The target is BUB1.

Target sequence: MFEAHMQSYKGDDPLGEWESYMRWVEENFPENKEYVTTLLEHLMKEFLDKKRYHNDPRFINYCLKFAECNSDLHQFFEFLYNHGIGTQAAPLYVAWAGHLEGQGERQHASAVFRRGIQNQAEPRELLQQQYRWFDSETPPSDAYLERQRFAL

Starting minibinder sequence: SLKGFSPKEAALVEKFDKDYAGITMKERRILLKALIRAVKKELKEIGDEELYARVEKYEKKVNNPSFFSSGGKNSLLIFVMAVNLSELYFKLNQ

Here is the predicted structure of the unmutated complex.
């Protein structure tokens, strides 16, 4: 039903249609994680070739939601980066560095933060603050919890 | 005009382009095996040993049936492999 709707959709914001549907599914079927994963796979495939969305915060949020459902995240973050997906979005680098930090790859995590700063990823304040807390001996617990989502 | 695929395999390659989420895990294994076979043949013909070896690492995972039956734990990696192999296949057959 929704897939057929998107095939005939002629509006200017297909991601907005996906967002509306995903919110409805999560509100009405919150325990059906397999179906949500299936929808995220479809969303990822549909937008892989849509360059204008590759740094859209909504799309990056769905990419990161897909990552939460899975393991082996290093290959996924490299895949996103190599496709230009999220390269100007601070949340990509925060999630990527958090995963590396959880794997004990602290120097690599630092390099990922620096890469995001060099690419001027937005919001810049988020990335810079997370990098400062990453470097510090006593970061606030909420900053630490954001990175821990991807620490597997 | 999909070079190197049976009719069933070609249909899966086309379905991957249009509706990946509609492909079962059994079908994803068939799809990945077909793509690996096709790209390995082309890479051997042009002599790209480095990329050939990278594809062989994918093949090792794909040849393990439990990779596809782990309760969805490998769905993300299966997706990444399918996209990377498909992109490579079409680049090699331009």
């Amino acid at each position: 039903m929704f897939e057929a709707h998107m095939q005939s959709y002629k509006g200017d914001d297909p991601l907005g249609e996906w967002e509306s549907y995903m919110r409805w599914v999560e509100e009405n079927f919150p325990e059906n994680k397999e179906y949500v994963t299936t929808l995220l796979e479809h969303l990822m495939k549909e937008f892989l070739d849509k360059k204008r969305y590759h740094n859209d915060p909504r799309f990056i949020n769905y990419c990161l939601k897909f990552a939460e459902c899975n393991s082996d995240l290093h290959q996924f973050f490299e895949f996103l980066y190599n496709h230009g997906i999220g390269t100007q979005a601070a949340p990509l680098y925060v999630a990527w560095a958090g995963h590396l930090e959880g794997q004990g790859e602290r120097q690599h995590a630092s390099a990922v933060f620096r890469r995001g700063i060099q690419n001027q990823a937005e919001p810049r304040e988020l990335l810079q603050q997370q990098y400062r807390w990453f470097d510090s001996e006593t970061p606030p617990s909420d900053a630490y919890l954001e990175r821990q989502r991807f620490a597997l | 005009s999909l070079k190197g695929f049976s009719p069933k395999e070609a249909a899966l390659v086309e379905k991957f382009d249009k509706d990946y989420a509609g492909i079962t895990m059994k079908e994803r294994r068939i799809l990945l095996k077909a793509l690996i076979r096709a790209v390995k043949k082309e890479l051997k013909e042009i002599g790209d040993e480095e990329l050939y070896a990278r594809v062989e690492k994918y093949e090792k995972k794909v040849n393990n049936p439990s990779f596809f039956s782990s309760g969805g734990k490998n769905s993300l990696l299966i997706f990444v492999m399918a996209v990377n192999l498909s992109e490579l296949y079409f680049k090699l057959n331009q």

All structures here are modeled, and every effect on binding is an estimate that no experiment has tested.

## Round 1: S75D

Binder S75, in helix 4, makes a backbone hydrogen bond to target N70. Is the S75D variant predicted to hold the target more tightly?

Seemingly not; its modeled grip loosens greatly. The variant cannot be placed reliably on BUB1, perhaps because nearby target E41 repels the added negative charge. The starting design remains the baseline.

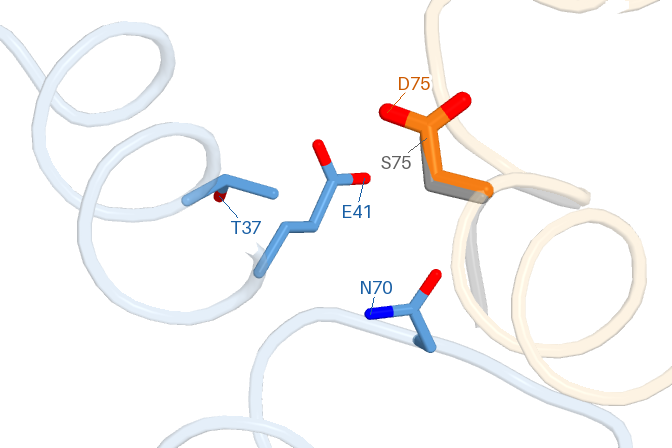
S75D is overlaid on the earlier pose beside target T37, E41 and N70, with the old side chain gray, the new one orange and target residues blue. Only one of the repeated predictions is pictured each time, with dashes for its possible hydrogen bonds; only those that persist from model to model count as bonds in the text.

## Round 2: S75R

Is S75R, which replaces the same serine bonded to target N70, predicted to improve on the baseline?

Yes, it is an improvement and becomes the baseline. Arginine gives up the N70 bond, but rests against target T37, hydrogen-bonds to T38 and forms a salt bridge with E41. Its length and positive charge probably suit this polar, acidic patch.

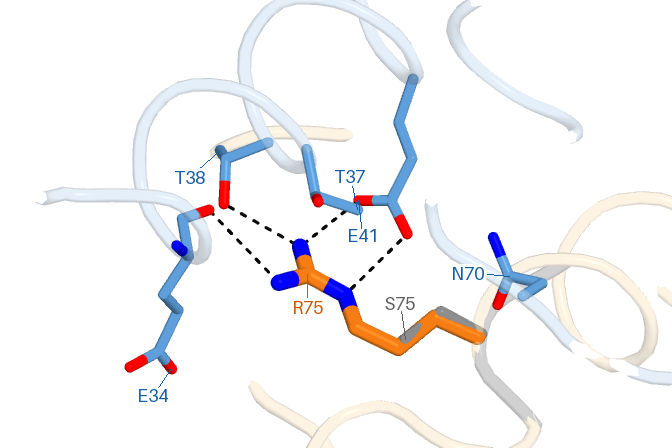
S75R is shown with target E34, T37, T38, E41 and N70.

## Round 3: D17N

Binder D17, in helix 1, forms a salt bridge with target K45. How does D17N look for binding?

Unremarkable, with predicted binding about the same. The neutral asparagine only grazes K45, suggesting that the salt bridge adds little overall. The baseline keeps D17.

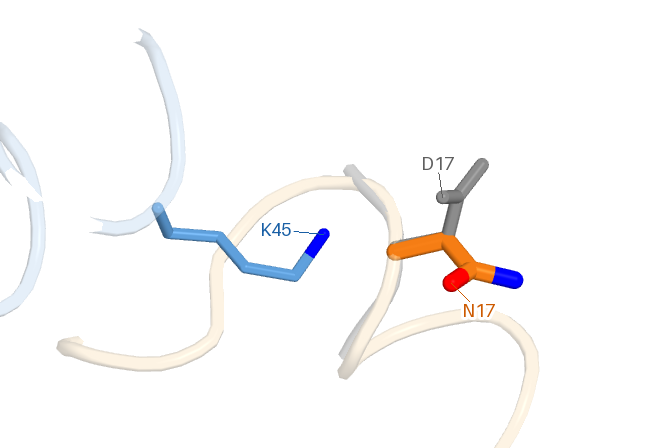
D17N is shown beside target K45.

## Round 4: E87Y

Binder E87, in helix 4, lies against target H83 and hydrogen-bonds to it. How does E87Y change predicted affinity?

It probably lowers it, so E87 stays. Tyrosine finds no lasting contact with the target, and its bulky ring may be unable to present a hydrogen-bonding group where glutamate does.

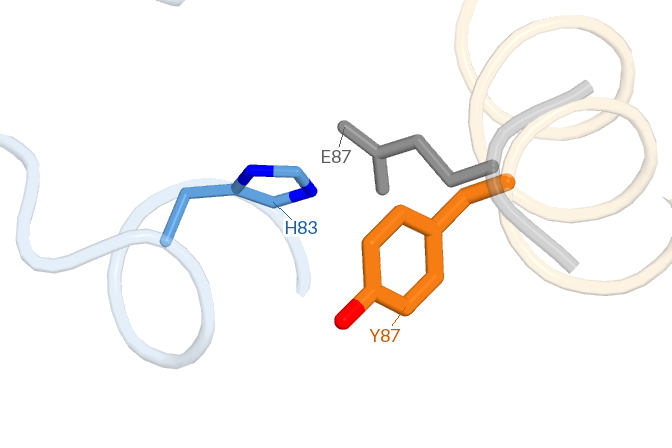
E87Y is shown beside target H83.

## Round 5: E49K and L76V

Binder E49, in helix 3, has no consistent target contact. Binder L76, in helix 4, nestles against target F66, A67, N70 and F76, with a backbone hydrogen bond to N70. Do E49K and L76V together tighten the modeled grip?

Seemingly yes, and both enter the baseline. K49 makes no regular contact either. V76 still touches target F66, N70 and F76, but loses A67 and the hydrogen bond. The smaller hydrophobic side chain may fit more easily, or the charge reversal may help from a distance, but neither substitution is tested alone.

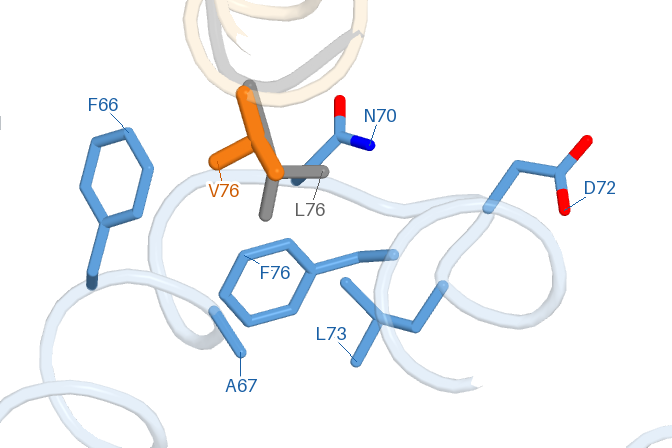
L76V is shown among target F66, A67, N70, D72, L73 and F76.

## Round 6: R75E

Binder R75 engages target T37, T38 and E41. Is R75E expected to improve on the baseline?

No, it is a large step backward, and R75 stays. No dependable bound arrangement emerges. As with aspartate earlier, a likely cause is repulsion between an acidic side chain and target E41.

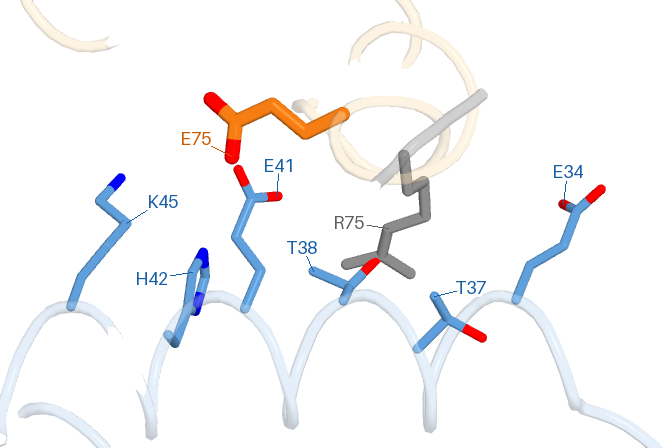
R75E is shown with target E34, T37, T38, E41, H42 and K45.

## Round 7: E87L

How does E87L look for binding, given that the binder's glutamate both touches and hydrogen-bonds to target H83?

Poor; predicted binding deteriorates, and E87 is retained. Leucine still meets H83, but its side chain cannot hydrogen-bond. Together with the tyrosine result, this suggests that a well-placed polar partner matters more here than contact alone.

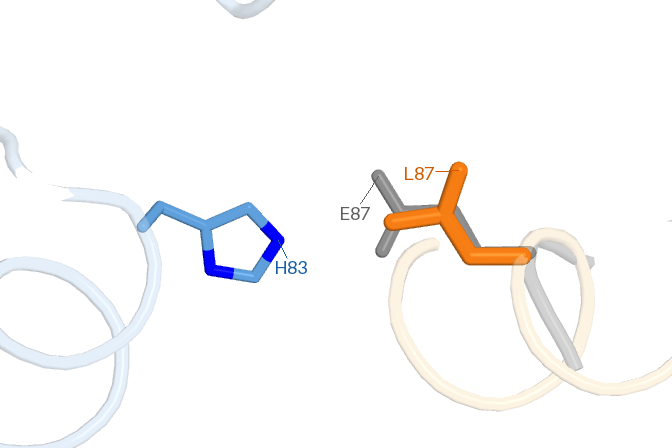
E87L is shown beside target H83.

## Round 8: Y20H

Binder Y20, in the loop after helix 1, leans on target E41. How does Y20H change computed affinity?

It probably lowers it, so Y20 stays. Histidine hydrogen-bonds to target E41 and touches E41, H42 and K45. Binder F16 and D17 gain backbone hydrogen bonds to K45, and binder R75 settles against E41, while D17 loses its salt bridge. Since that bridge seems dispensable in D17N, the contacts do not readily explain the decline.

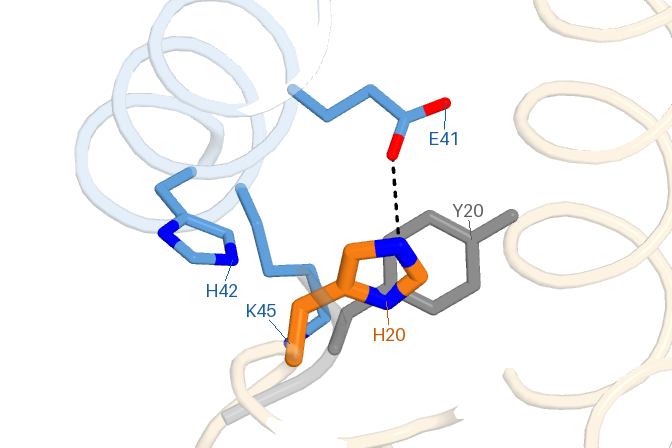
Y20H is shown with target E41, H42 and K45.

## Round 9: A21L

Binder A21, in the same loop, sits against target T38 and H42. Is the A21L variant predicted to hold on more tightly?

Seemingly not; its modeled grip loosens, and A21 remains. Leucine keeps both contacts and reaches target E3, while binder R75 and F79 gain packing against target E41. The extra bulk may make the loop sit less comfortably, though the contacts alone reveal no penalty.

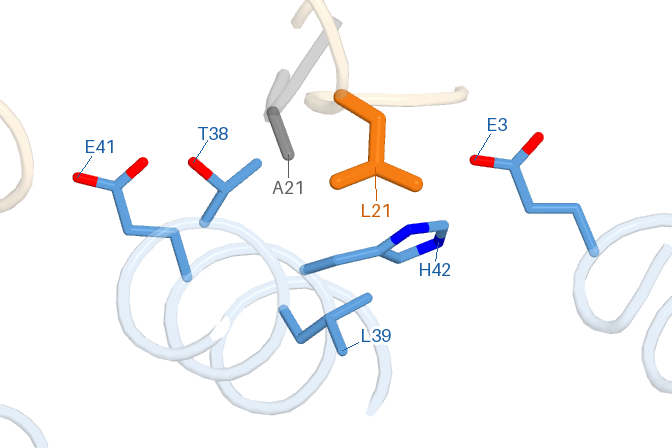
A21L is shown with target E3, T38, L39, E41 and H42.

## Round 10: I23L

Binder I23, a loop residue, makes no sustained contact with BUB1. Is I23L predicted to be an improvement on the baseline?

Yes, and it is carried forward. Leucine has no sustained target contact either, but binder D17 gains a backbone hydrogen bond to target K45, binder Y20 meets K45, and binder A21 meets target E41. Moving the side chain's branch point may act indirectly, helping the loop settle onto the target.

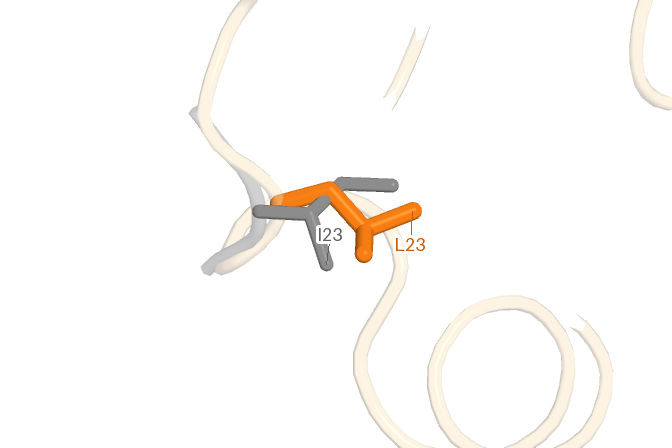
I23L is shown with no target residue close enough to draw.

## Round 11: Y20H

With L23 in place, binder Y20 rests on both target E41 and K45. How does Y20H look for binding now?

Very poor; predicted binding deteriorates sharply, and Y20 stays. Histidine leaves both partners and merely brushes target E3, although binder R75 adds packing against target T38 and E41. Histidine falls short in both backgrounds, so tyrosine's larger ring probably supports this part of the interface better.

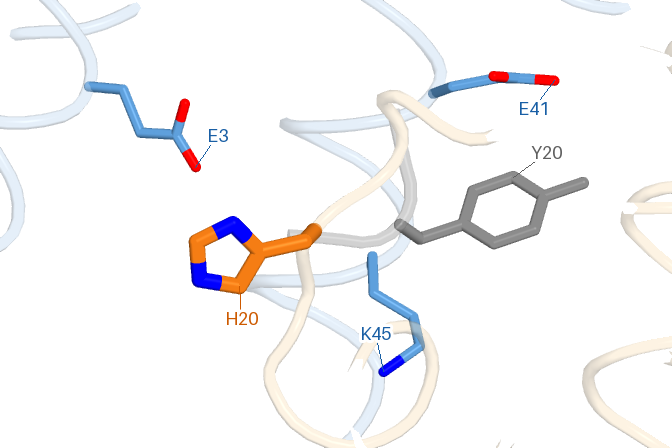
Y20H is shown with target E3, E41 and K45.

## Round 12: R75G

Binder R75 still touches target T37, hydrogen-bonds to T38 and pairs with E41. How does R75G change predicted affinity?

It probably leaves it about unchanged, and the baseline keeps R75. Glycine trades those contacts for a backbone hydrogen bond to target N70. Binder K73 now touches N70 and forms backbone hydrogen bonds with target S71, while binder Y20 and A21 part from target K45 and E41, respectively. Glycine's flexibility may allow an alternative fit that compensates for the missing arginine.

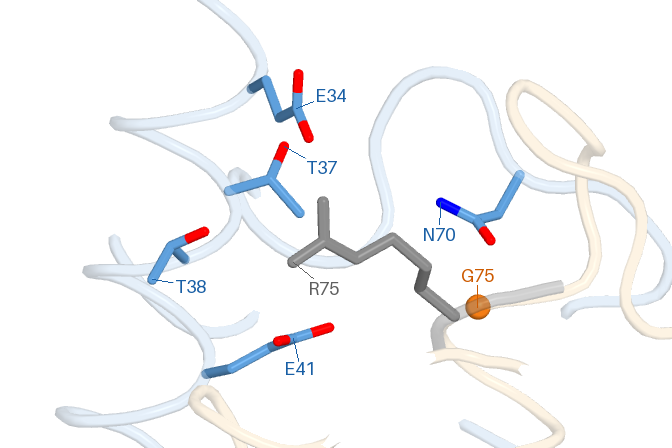
R75G is shown with target E34, T37, T38, E41 and N70.

## Round 13: F16W

Binder F16, in helix 1, presses against target K45. Is the F16W variant expected to grip more tightly?

Seemingly not; its modeled grip is far looser, so F16 stays. Tryptophan still meets K45, but binder Y20 loses K45 and binder A21 loses target E41. The larger ring may push the neighboring loop out of position.

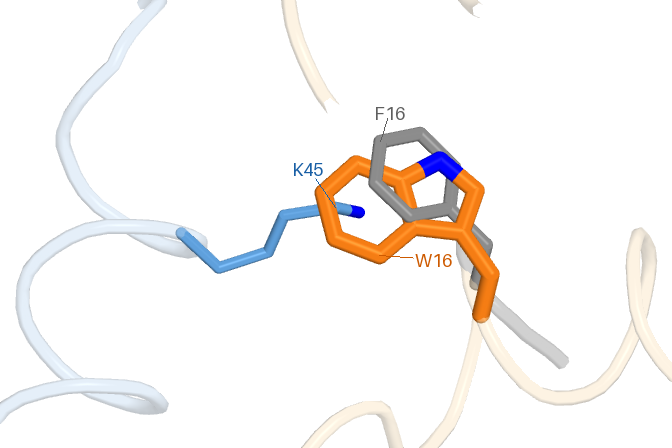
F16W is shown beside target K45.

## Round 14: F16A

Is F16A, which removes the binder ring lying against target K45, predicted to improve on the baseline?

No, it is a step backward and is dropped. Alanine scarcely reaches K45, binder D17 loses its backbone bond to K45, and binder Y20 leaves target E41. Binder R75 gains a hydrogen bond to the backbone of target E34, apparently too little to compensate. With both larger and smaller replacements faring worse, phenylalanine seems well sized for this spot.

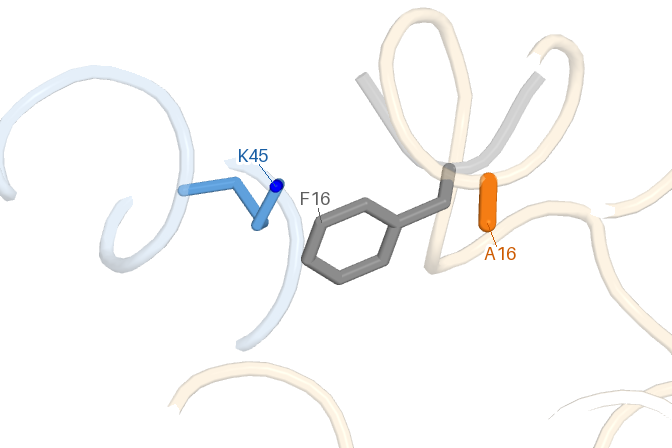
F16A is shown beside target K45.

## Round 15: G22P

Binder G22, in the loop after helix 1, has no persistent target contact. How does G22P look for binding?

Poor; predicted binding weakens, and G22 stays. Proline reaches target H42, but binder A21 loses target E41. The rigid proline ring may disfavor a loop shape that glycine allows.

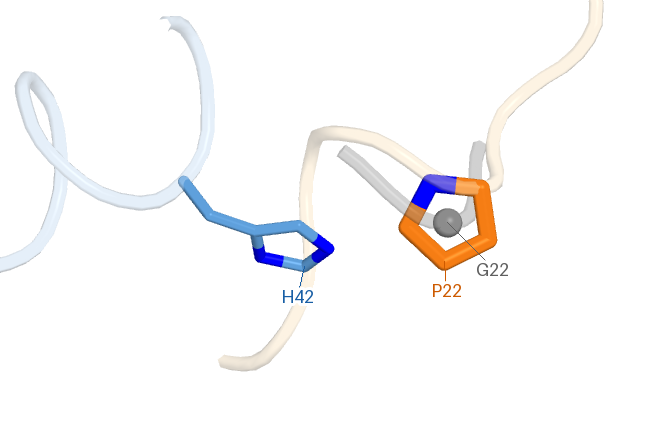
G22P is shown beside target H42.

## The resulting design

Which design comes out best overall?

It carries I23L, E49K, S75R and L76V. It is predicted to bind far better than the starting design, and its interface is modeled with confidence.

Final sequence: SLKGFSPKEAALVEKFDKDYAGLTMKERRILLKALIRAVKKELKEIGDKELYARVEKYEKKVNNPSFFSSGGKNRVLIFVMAVNLSELYFKLNQ

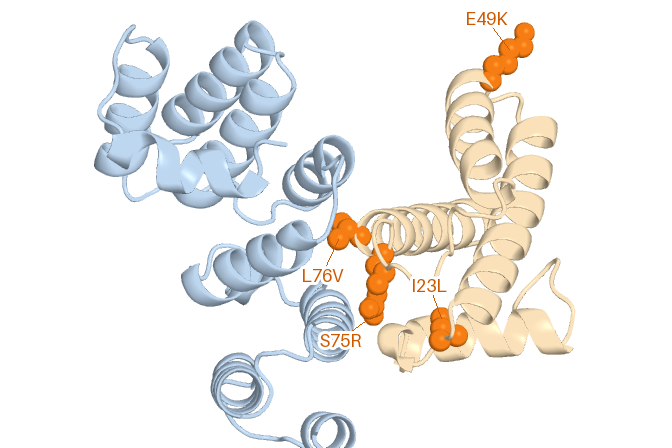
The whole complex shows the target in pale blue and the binder in pale orange, with side chains that differ from the start as orange spheres.

## What BUB1 asks of a binder

What do the predictions favor?

They favor a design whose helix 4 presents a hydrophobic face. Binder V76, F79, V80 and V83 cover a patch that includes target M44, L48, F66, F76 and F79, while binder L77 and N84 meet target Q75 and F79, respectively. This reading rests mostly on modeled contacts, since only position 76 is varied, and only alongside E49K.

Around that face, the predictions favor glutamate at binder position 87, hydrogen-bonded to target H83. At binder position 75, arginine paired with target E41 beats serine, although glycine does about as well as arginine in a later background. Near target E41, H42 and K45, they favor phenylalanine at binder position 16, tyrosine at 20, small residues at 21 and 22, and leucine at 23, which probably supports the loop indirectly. Binder position 17 tolerates aspartate or asparagine, and binder R28, never varied, forms another salt bridge with target E41.

What do they argue against?

They weigh most heavily against acidic residues at binder position 75, tryptophan at 16 and histidine at 20, the last especially alongside L23. They also disfavor alanine at 16, leucine at 21, proline at 22, and tyrosine or leucine at 87. In the binder's loop, preserving the fit appears to matter more than adding contacts.